# Reshaping a minibinder for a DUF1874 protein

The target was a DUF1874 domain-containing protein, possibly represented here by just one of its domains. Its binding site combined an exposed β-strand with a neighbouring, largely hydrophobic surface.

Target sequence: MVYITNAFSLSMLGALPPAGRTIKVRPLTLEEVKSLLQGGEFVSAVGHPSTAEVISALLGVEVAPNRVAITLGPGDRVVVFQLAVRLAEGQILSQEEVLALYQEGKASFFEVEVVG

Starting 70-residue minibinder: GDDDDEVTVTIWEYKDENGENYLVFEFRSKKGSLRVEVNKDSGEFKFPDESEIARVISFSLFALLILLAV

Co-folded model of the target and the binder:
């Protein structure tokens, strides 16, 4: 399954087996994220509506807010959105402002794939 | 290719001879490797030099994986 979230947590890996868990982490371009999410079904785990709006504006596709806990198994992939600036409570960014943050490197995406 | 920026991370736990529990992150990339051991109870660990981190993974990804884990 493919997920999108704004917060990766080790709890998403579940209990660690004695040999440990292995993940692959790589940065994604905006076009790679669009391709991953358009290529099939995905699950939103973005809990805050304001963050979901930022992500949707960047991707040009709807990412709905969805407050769920996810557990990742081997073969699962999660797109993680990272915002390097703190938004004020209730702050709303225009699509142009969000794109500027992305172009400045203050918003980014990476992929976590669980391999074992 | 796309794999040039990839970092593999293996995460496991162990208990030392004094009964202290540790969470271990082992980062591996084409540029090098880095190991960080975090005490699970205190959250304490030796913070690597920024140059050691930068050889393996971006600082933002390192912070996300390590600092949010504790």
């Amino acid at each position: 399954m493919v997920y999108i979230t704004n917060a990766f947590s080790l709890s998403m890996l579940g209990a660690l087996p004695p040999a440990g868990r292995t993940i692959k982490v790589r940065p994604l371009t905006l076009e790679e994220v669009k391709s991953l999410l358009q290529g099939g079904e995905f699950v939103s785990a973005v809990g805050h509506p304001s963050t979901a709006e930022v992500i949707s504006a960047l991707l040009g596709v709807e990412v709905a807010p969805n407050r769920v806990a996810i557990t990742l198994g081997p073969g699962d992939r999660v797109v993680v959105f990272q915002l390097a600036v703190r938004l004020a409570e209730g702050q709303i960014l225009s699509q142009e402002e969000v794109l500027a943050l992305y172009q400045e490197g203050k918003a980014s995406f990476f992929e976590v794939e669980v391999v074992g | 290719g796309d794999d040039d920026d990839e970092v593999t991370v293996t995460i496991w736990e162990y208990k030392d001879e004094n009964g202290e529990n540790y969470l271990v992150f082992e980062f591996r990339s084409k540029k090098g490797s880095l190991r960080v051991e975090v005490n699970k109870d205190s959250g304490e660990f030796k913070f690597p030099d920024e140059s050691e981190i930068a050889r393996v993974i971006s600082f933002s990804l390192f912070a996300l994986l390590i600092l949010l884990a504790v």

In the starting model, V7, V9 and I11 on the binder's first strand formed backbone hydrogen bonds with target V25, I23 and R21, respectively. The binder's second helix lay against target F8, L10, V25 and F110.

All structures and binding effects described here were computed, and however plausible, none was measured. At each step, a script made substitutions in the reference, meaning the best design so far.

## Step 1: D5L/I11L

D5L/I11L gave a predicted loss. In the binder's opening loop, L5 only grazed target P27, where aspartate had packed. Binder L11 kept its backbone bond and added packing against target L10 and I23, while binder A69 lost its contact with target L10. Neither substitution could be blamed alone.

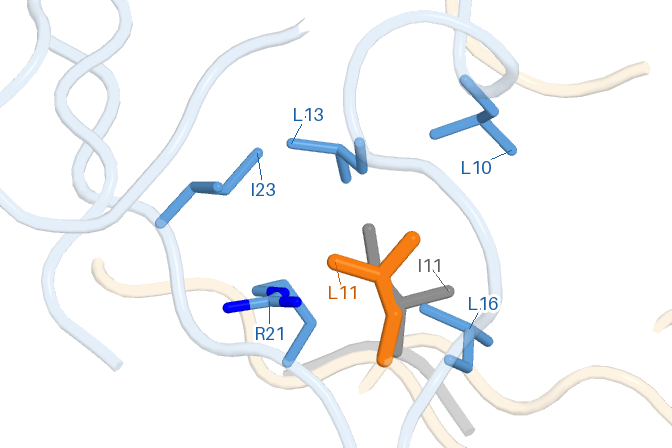
I11L near target L10, R21 and I23, with the old side chain gray, the new one orange and target residues blue. Dashes in these pictures mark polar contacts in a single prediction; the text goes by what most predictions agree on, which may be fewer bonds.

## Step 2: D5R/T10I

Predicted binding improved with D5R/T10I, which became the reference. Binder R5 still rested on target P27, and its positive charge may have suited nearby target E32 better than aspartate's negative one. Binder I10 gave up threonine's hydrogen bond to target T22. Along the binder helix, L68 gained contact with target F8 as A69 left target L10.

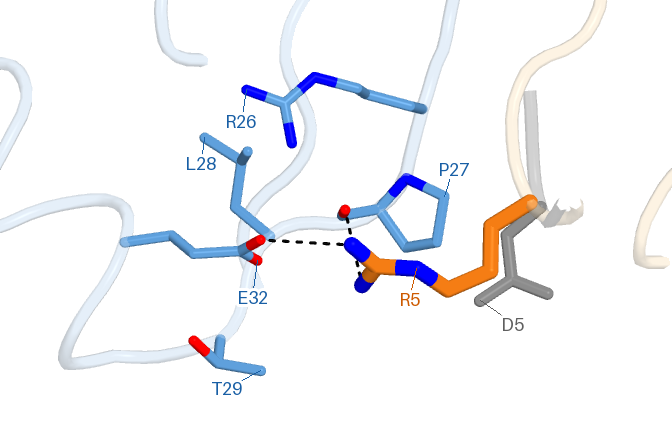
D5R beside target R26, P27 and E32.

## Step 3: V7F/I11A

Computed binding went down sharply with V7F/I11A. Both positions kept their backbone bonds. Binder F7 now packed against target V25 while binder L61 lost that contact, suggesting competition for space. Alanine also left less side chain to cover the hydrophobic surface near position 11.

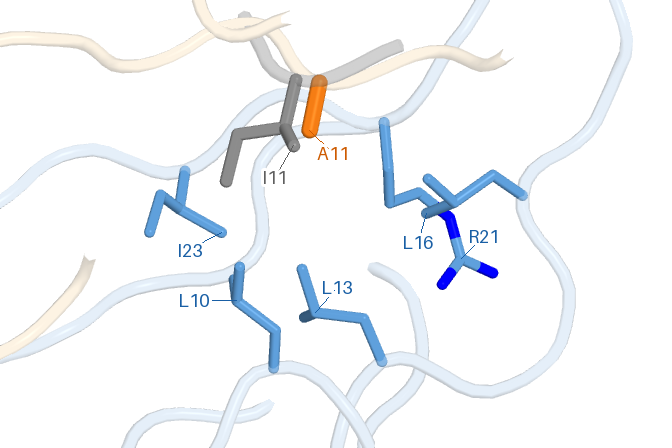
I11A among target L10, L13, L16 and I23.

## Step 4: D3E/I11H

D3E/I11H brought a large predicted loss. In the reference, binder D3 formed a salt bridge with target R26 and binder I11 paired with target R21, but the variant could not be placed reliably. Polar histidine may have been a poor match for the target's nearby leucines.

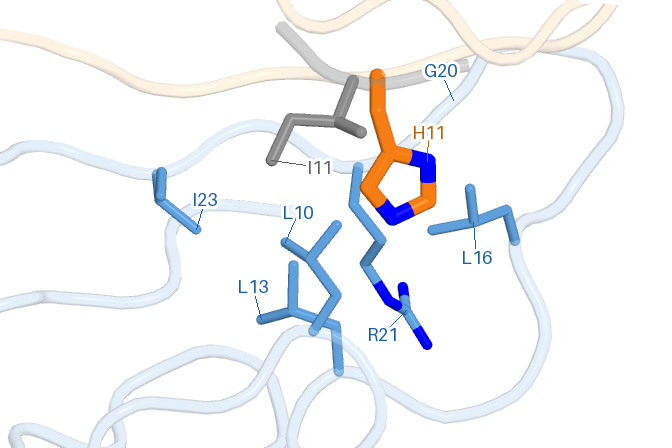
I11H laid onto the reference pose, near target L10, L13 and L16.

## Step 5: R5Y/E6F

The R5Y/E6F variant ranked lower. Binder Y5 only brushed target P27, and binder F6 lay against target K24 and R26 without glutamate's salt bridge to the lysine. Binder L64 and L68 also lost their contacts with target F110 and F8. Aromatic packing apparently did not make up for these losses.

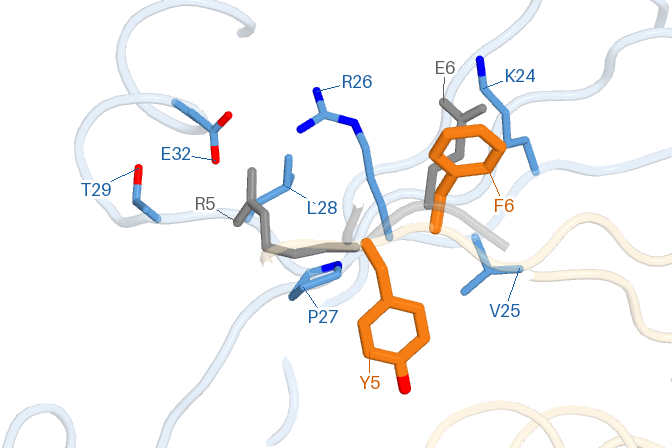
R5Y/E6F alongside target K24, R26 and P27.

## Step 6: D3E/I11A

Predicted binding was reduced by D3E/I11A. Binder position 3 lost its salt bridge to target R26, while A11 preserved the strand pairing. Binder W12 gained contact with target P18, but the helix lost packing at L64 and L68. This second loss involving I11A hinted that backbone pairing alone was insufficient there.

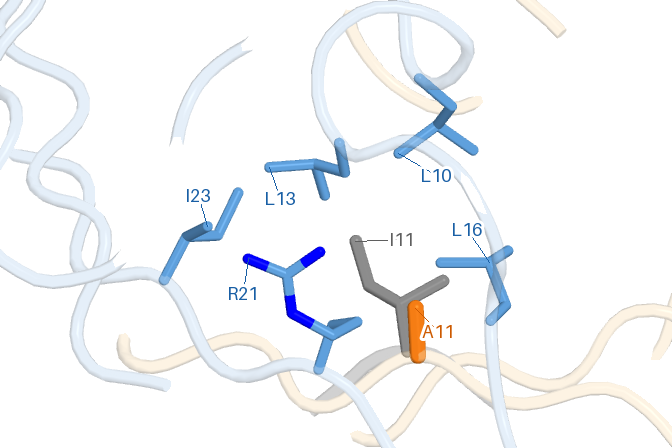
I11A with target L10, R21 and I23.

## Step 7: V9L/L65Y

V9L/L65Y ranked far lower. Binder L9 retained valine's backbone bond and packing with target I23, and binder Y65 reached beyond target F8 to I23 and V25. The contacts did not explain the drop, although two larger side chains may have crowded the same patch.

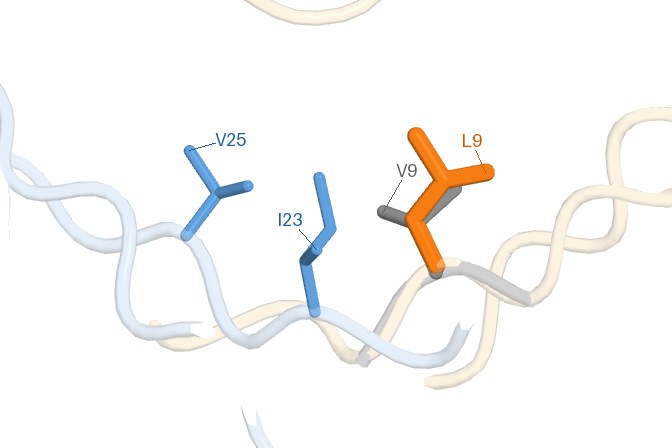
V9L next to target I23 and V25.

## Step 8: R5K/L64S

R5K/L64S left predicted binding essentially unchanged, so the reference stayed. Lysine preserved the positive charge and the contact with target P27. Binder S64 still touched target F110 and added a hydrogen bond to target Q82, suggesting that this helix position could accommodate a small polar residue.

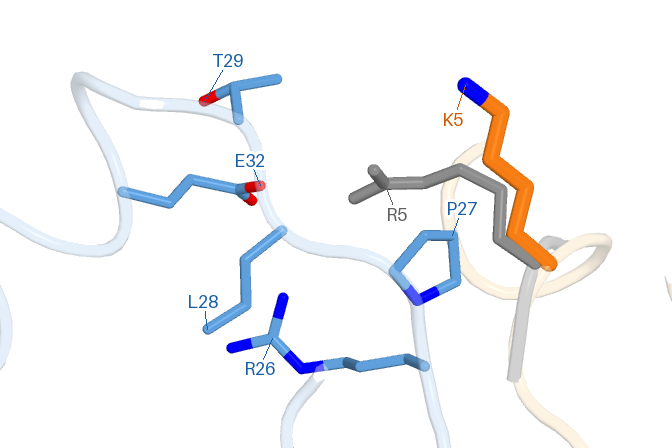
R5K near target R26, P27 and E32.

## Step 9: R5K/I10L

Computed binding held about level with R5K/I10L, which was not carried forward. Binder K5 again rested on target P27. Leucine at binder position 10 packed against target G20, whereas isoleucine had only skimmed target A19, R21 and T22, but the added contact brought no evident benefit.

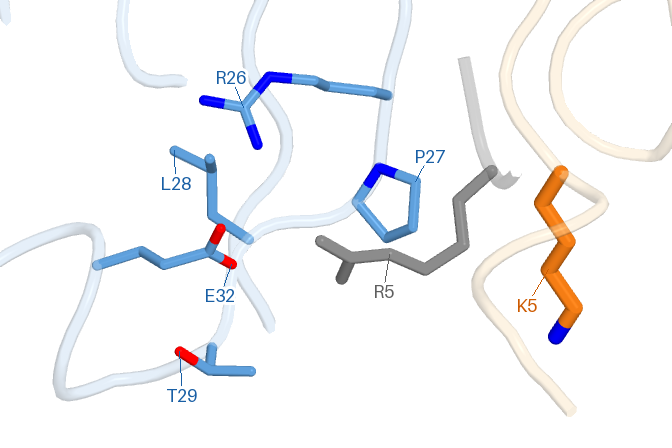
R5K beside target P27, T29 and E32.

## Step 10: R5K/I10V

A predicted loss followed R5K/I10V. Binder K5 kept its contact with target P27, and V10 lightly touched target R21 and T22. Only position 10 differed from the previous variant, which singled out valine as less favorable than leucine. Its shorter reach was a possible reason.

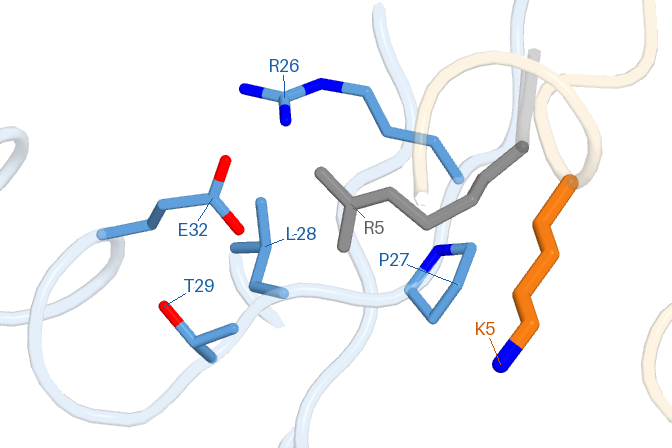
R5K with target R26, P27 and L28.

## Step 11: V7D/I11N

Predicted binding was greatly reduced by V7D/I11N. The original residues had paired with target V25 and R21, but the variant had no dependable modelled placement. Charged and polar side chains are costly to bury, and both replacements favor strands less, so either effect could have disrupted the pairing.

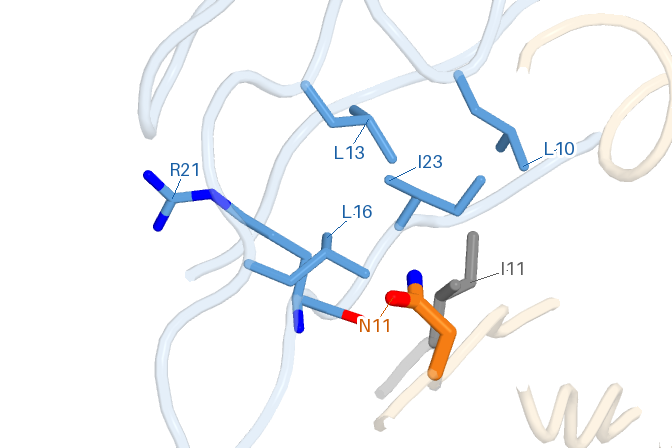
I11N overlaid on the reference pose, near target L10, R21 and I23.

## Step 12: D3Y/R5N

D3Y/R5N ranked about level with the reference and was not kept. Binder Y3 replaced the salt bridge to target R26 with packing, while binder N5 maintained contact with target P27. A positive charge at position 5 therefore seemed dispensable, at least in this combination.

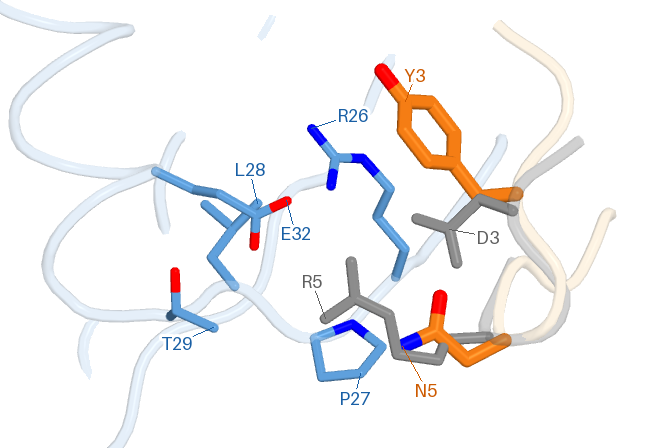
D3Y/R5N around target R26, P27 and E32.

## Step 13: E6N/V9Y

With E6N/V9Y, computed binding fell steeply. Binder E6 had formed a salt bridge with target K24, and binder V9 had sat against target I23; the variant's arrangement was too uncertain to assign contacts. Tyrosine may have been too bulky, though the lost charge could also have mattered.

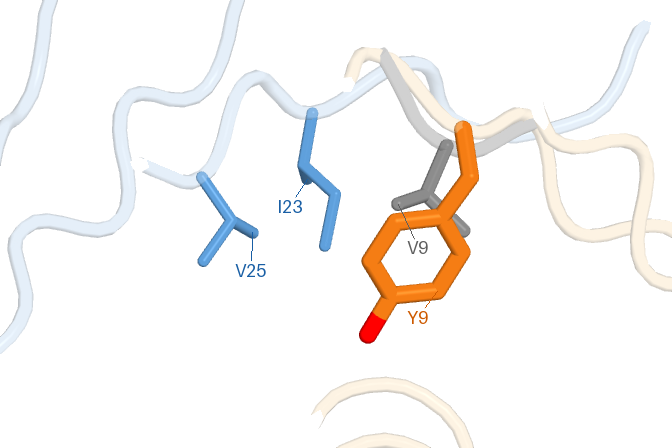
V9Y beside target I23 and V25.

## Step 14: D3Y/W12Y

D3Y/W12Y produced no clear predicted gain or loss, leaving the reference in place. Binder Y3 found no stable contact to replace the salt bridge to target R26. Binder Y12, like tryptophan, merely grazed target L16 and G20, consistent with a peripheral role.

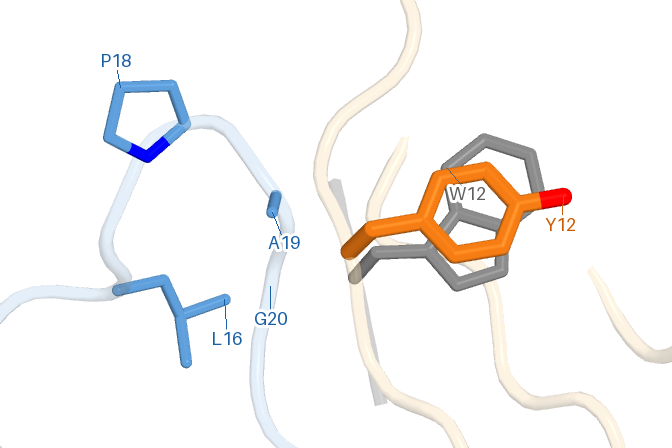
W12Y near target L16, P18, A19 and G20.

## Step 15: L65W/L68Y

Computed binding went down with L65W/L68Y. Both helix leucines had packed against target F8. Binder W65 spread across target F8, L10, I23 and V25, while binder Y68 made only glancing contact. The larger rings may have kept the helix from seating well.

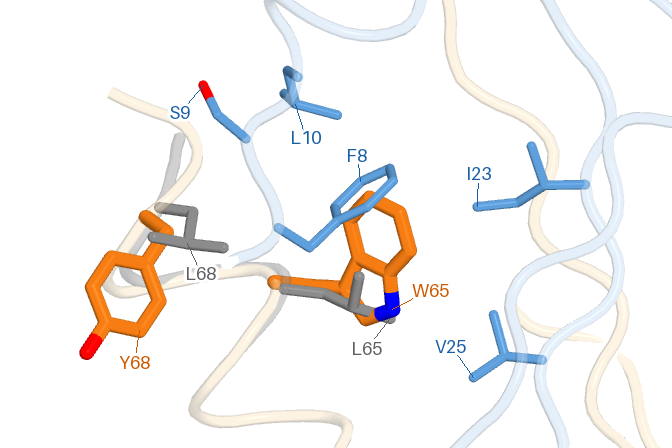
L65W/L68Y with target F8, L10, I23 and V25.

## Step 16: L23V/L68S

L23V/L68S delivered a predicted gain and became the reference. On the binder's second strand, V23 packed against target L10, which leucine had scarcely reached. Binder S68 kept contact with target F8, added target S9 and formed a backbone hydrogen bond with target L10.

Elsewhere, binder I11 gained packing against target L10 and I23, and binder S60 made a backbone hydrogen bond to target Q82. The smaller side chains may have let the surfaces settle closer together, though their contributions could not be separated.

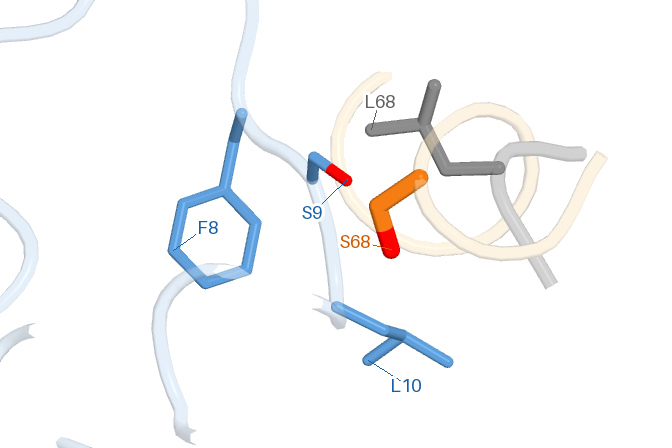
L68S beside target F8, S9 and L10.

## Step 17: E37A/S60P

Predicted binding was about unchanged by E37A/S60P, and the pair was not retained. Binder position 37, on the third strand, had no lasting target contact in either form. Binder P60 lost the hydrogen bond to target Q82, perhaps offset by binder L64 shifting its packing from target V80 to Q82.

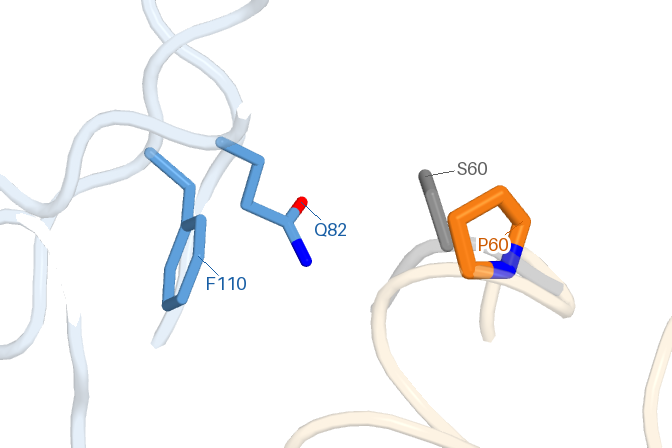
S60P near target Q82 and F110.

## Step 18: I10E/L65K

I10E/L65K caused a large predicted loss. Binder E10, like isoleucine, hardly touched the target. Binder L65 had covered target F8 and V25, but lysine instead hydrogen-bonded to target Q82 and lay against target F110, and the whole pose shifted. A charge was probably unwelcome on the hydrophobic patch, although L65K was not tested alone.

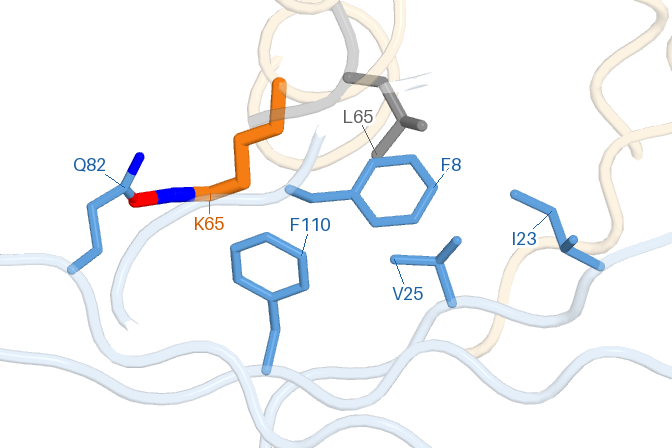
L65K among target F8, V25, Q82 and F110.

## Step 19: E6L/L61F

E6L/L61F ranked lower than the reference. Binder L6 still touched target K24. Binder F61 kept leucine's contacts with target V25 and F110 and added target F8, V80, Q82 and V112. However, binder R5 lost its salt bridge to target E32, and binder F25 left target L10. Accommodating the ring may have disturbed the fit elsewhere.

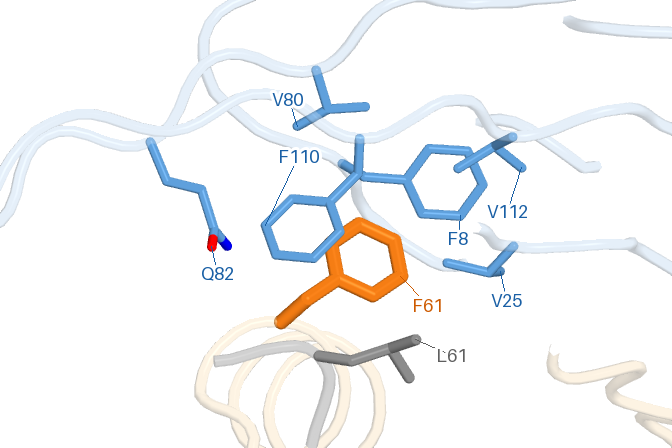
L61F with target F8, V25, V80 and F110.

## The final design: D5R/T10I/L23V/L68S

The best design came from step 16 and included the substitutions from step 2. It ranked far higher than the start, with a confidently predicted interface.

Final sequence: GDDDREVTVIIWEYKDENGENYVVFEFRSKKGSLRVEVNKDSGEFKFPDESEIARVISFSLFALLILSAV

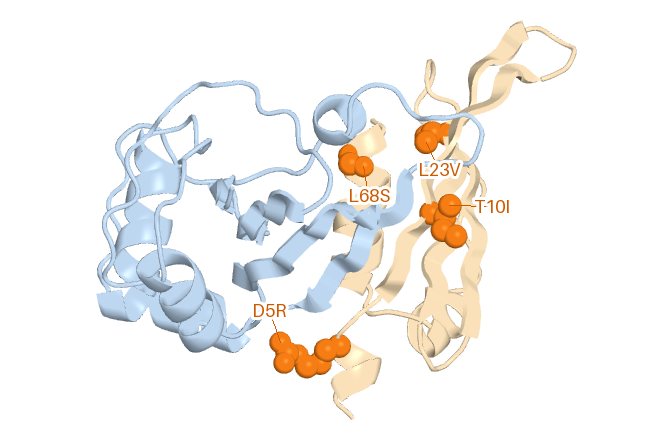
The final complex, with the target pale blue, the binder pale orange and side chains that differ from the start as orange spheres.

## What this target wants from a binder

The predictions favored a binder strand paired with target R21, I23 and V25, carrying the β-branched hydrophobic residues V7, V9 and I11. Every variant that altered these ranked lower, although each carried two substitutions. At binder position 10, isoleucine or leucine was preferred to valine.

Beside the strand, the models favored moderately sized hydrophobic side chains: binder L61 and L65 over target F8, V25 and F110, and binder V23 and F25 against target L10. A small S68, introduced together with V23, accompanied an extra backbone bond to target L10.

Binder positions 3, 12, 37, 60 and 64 appeared more tolerant. In the binder's loop, arginine, lysine or asparagine at position 5 could rest on target P27, while E6 was best left beside target K24.

The predictions argued against polar replacements at binder positions 7 and 11, a charge at 65, and aromatic rings at 7, 9, 61, 65 or 68. Larger side chains often touched more of the target while predicted binding fell.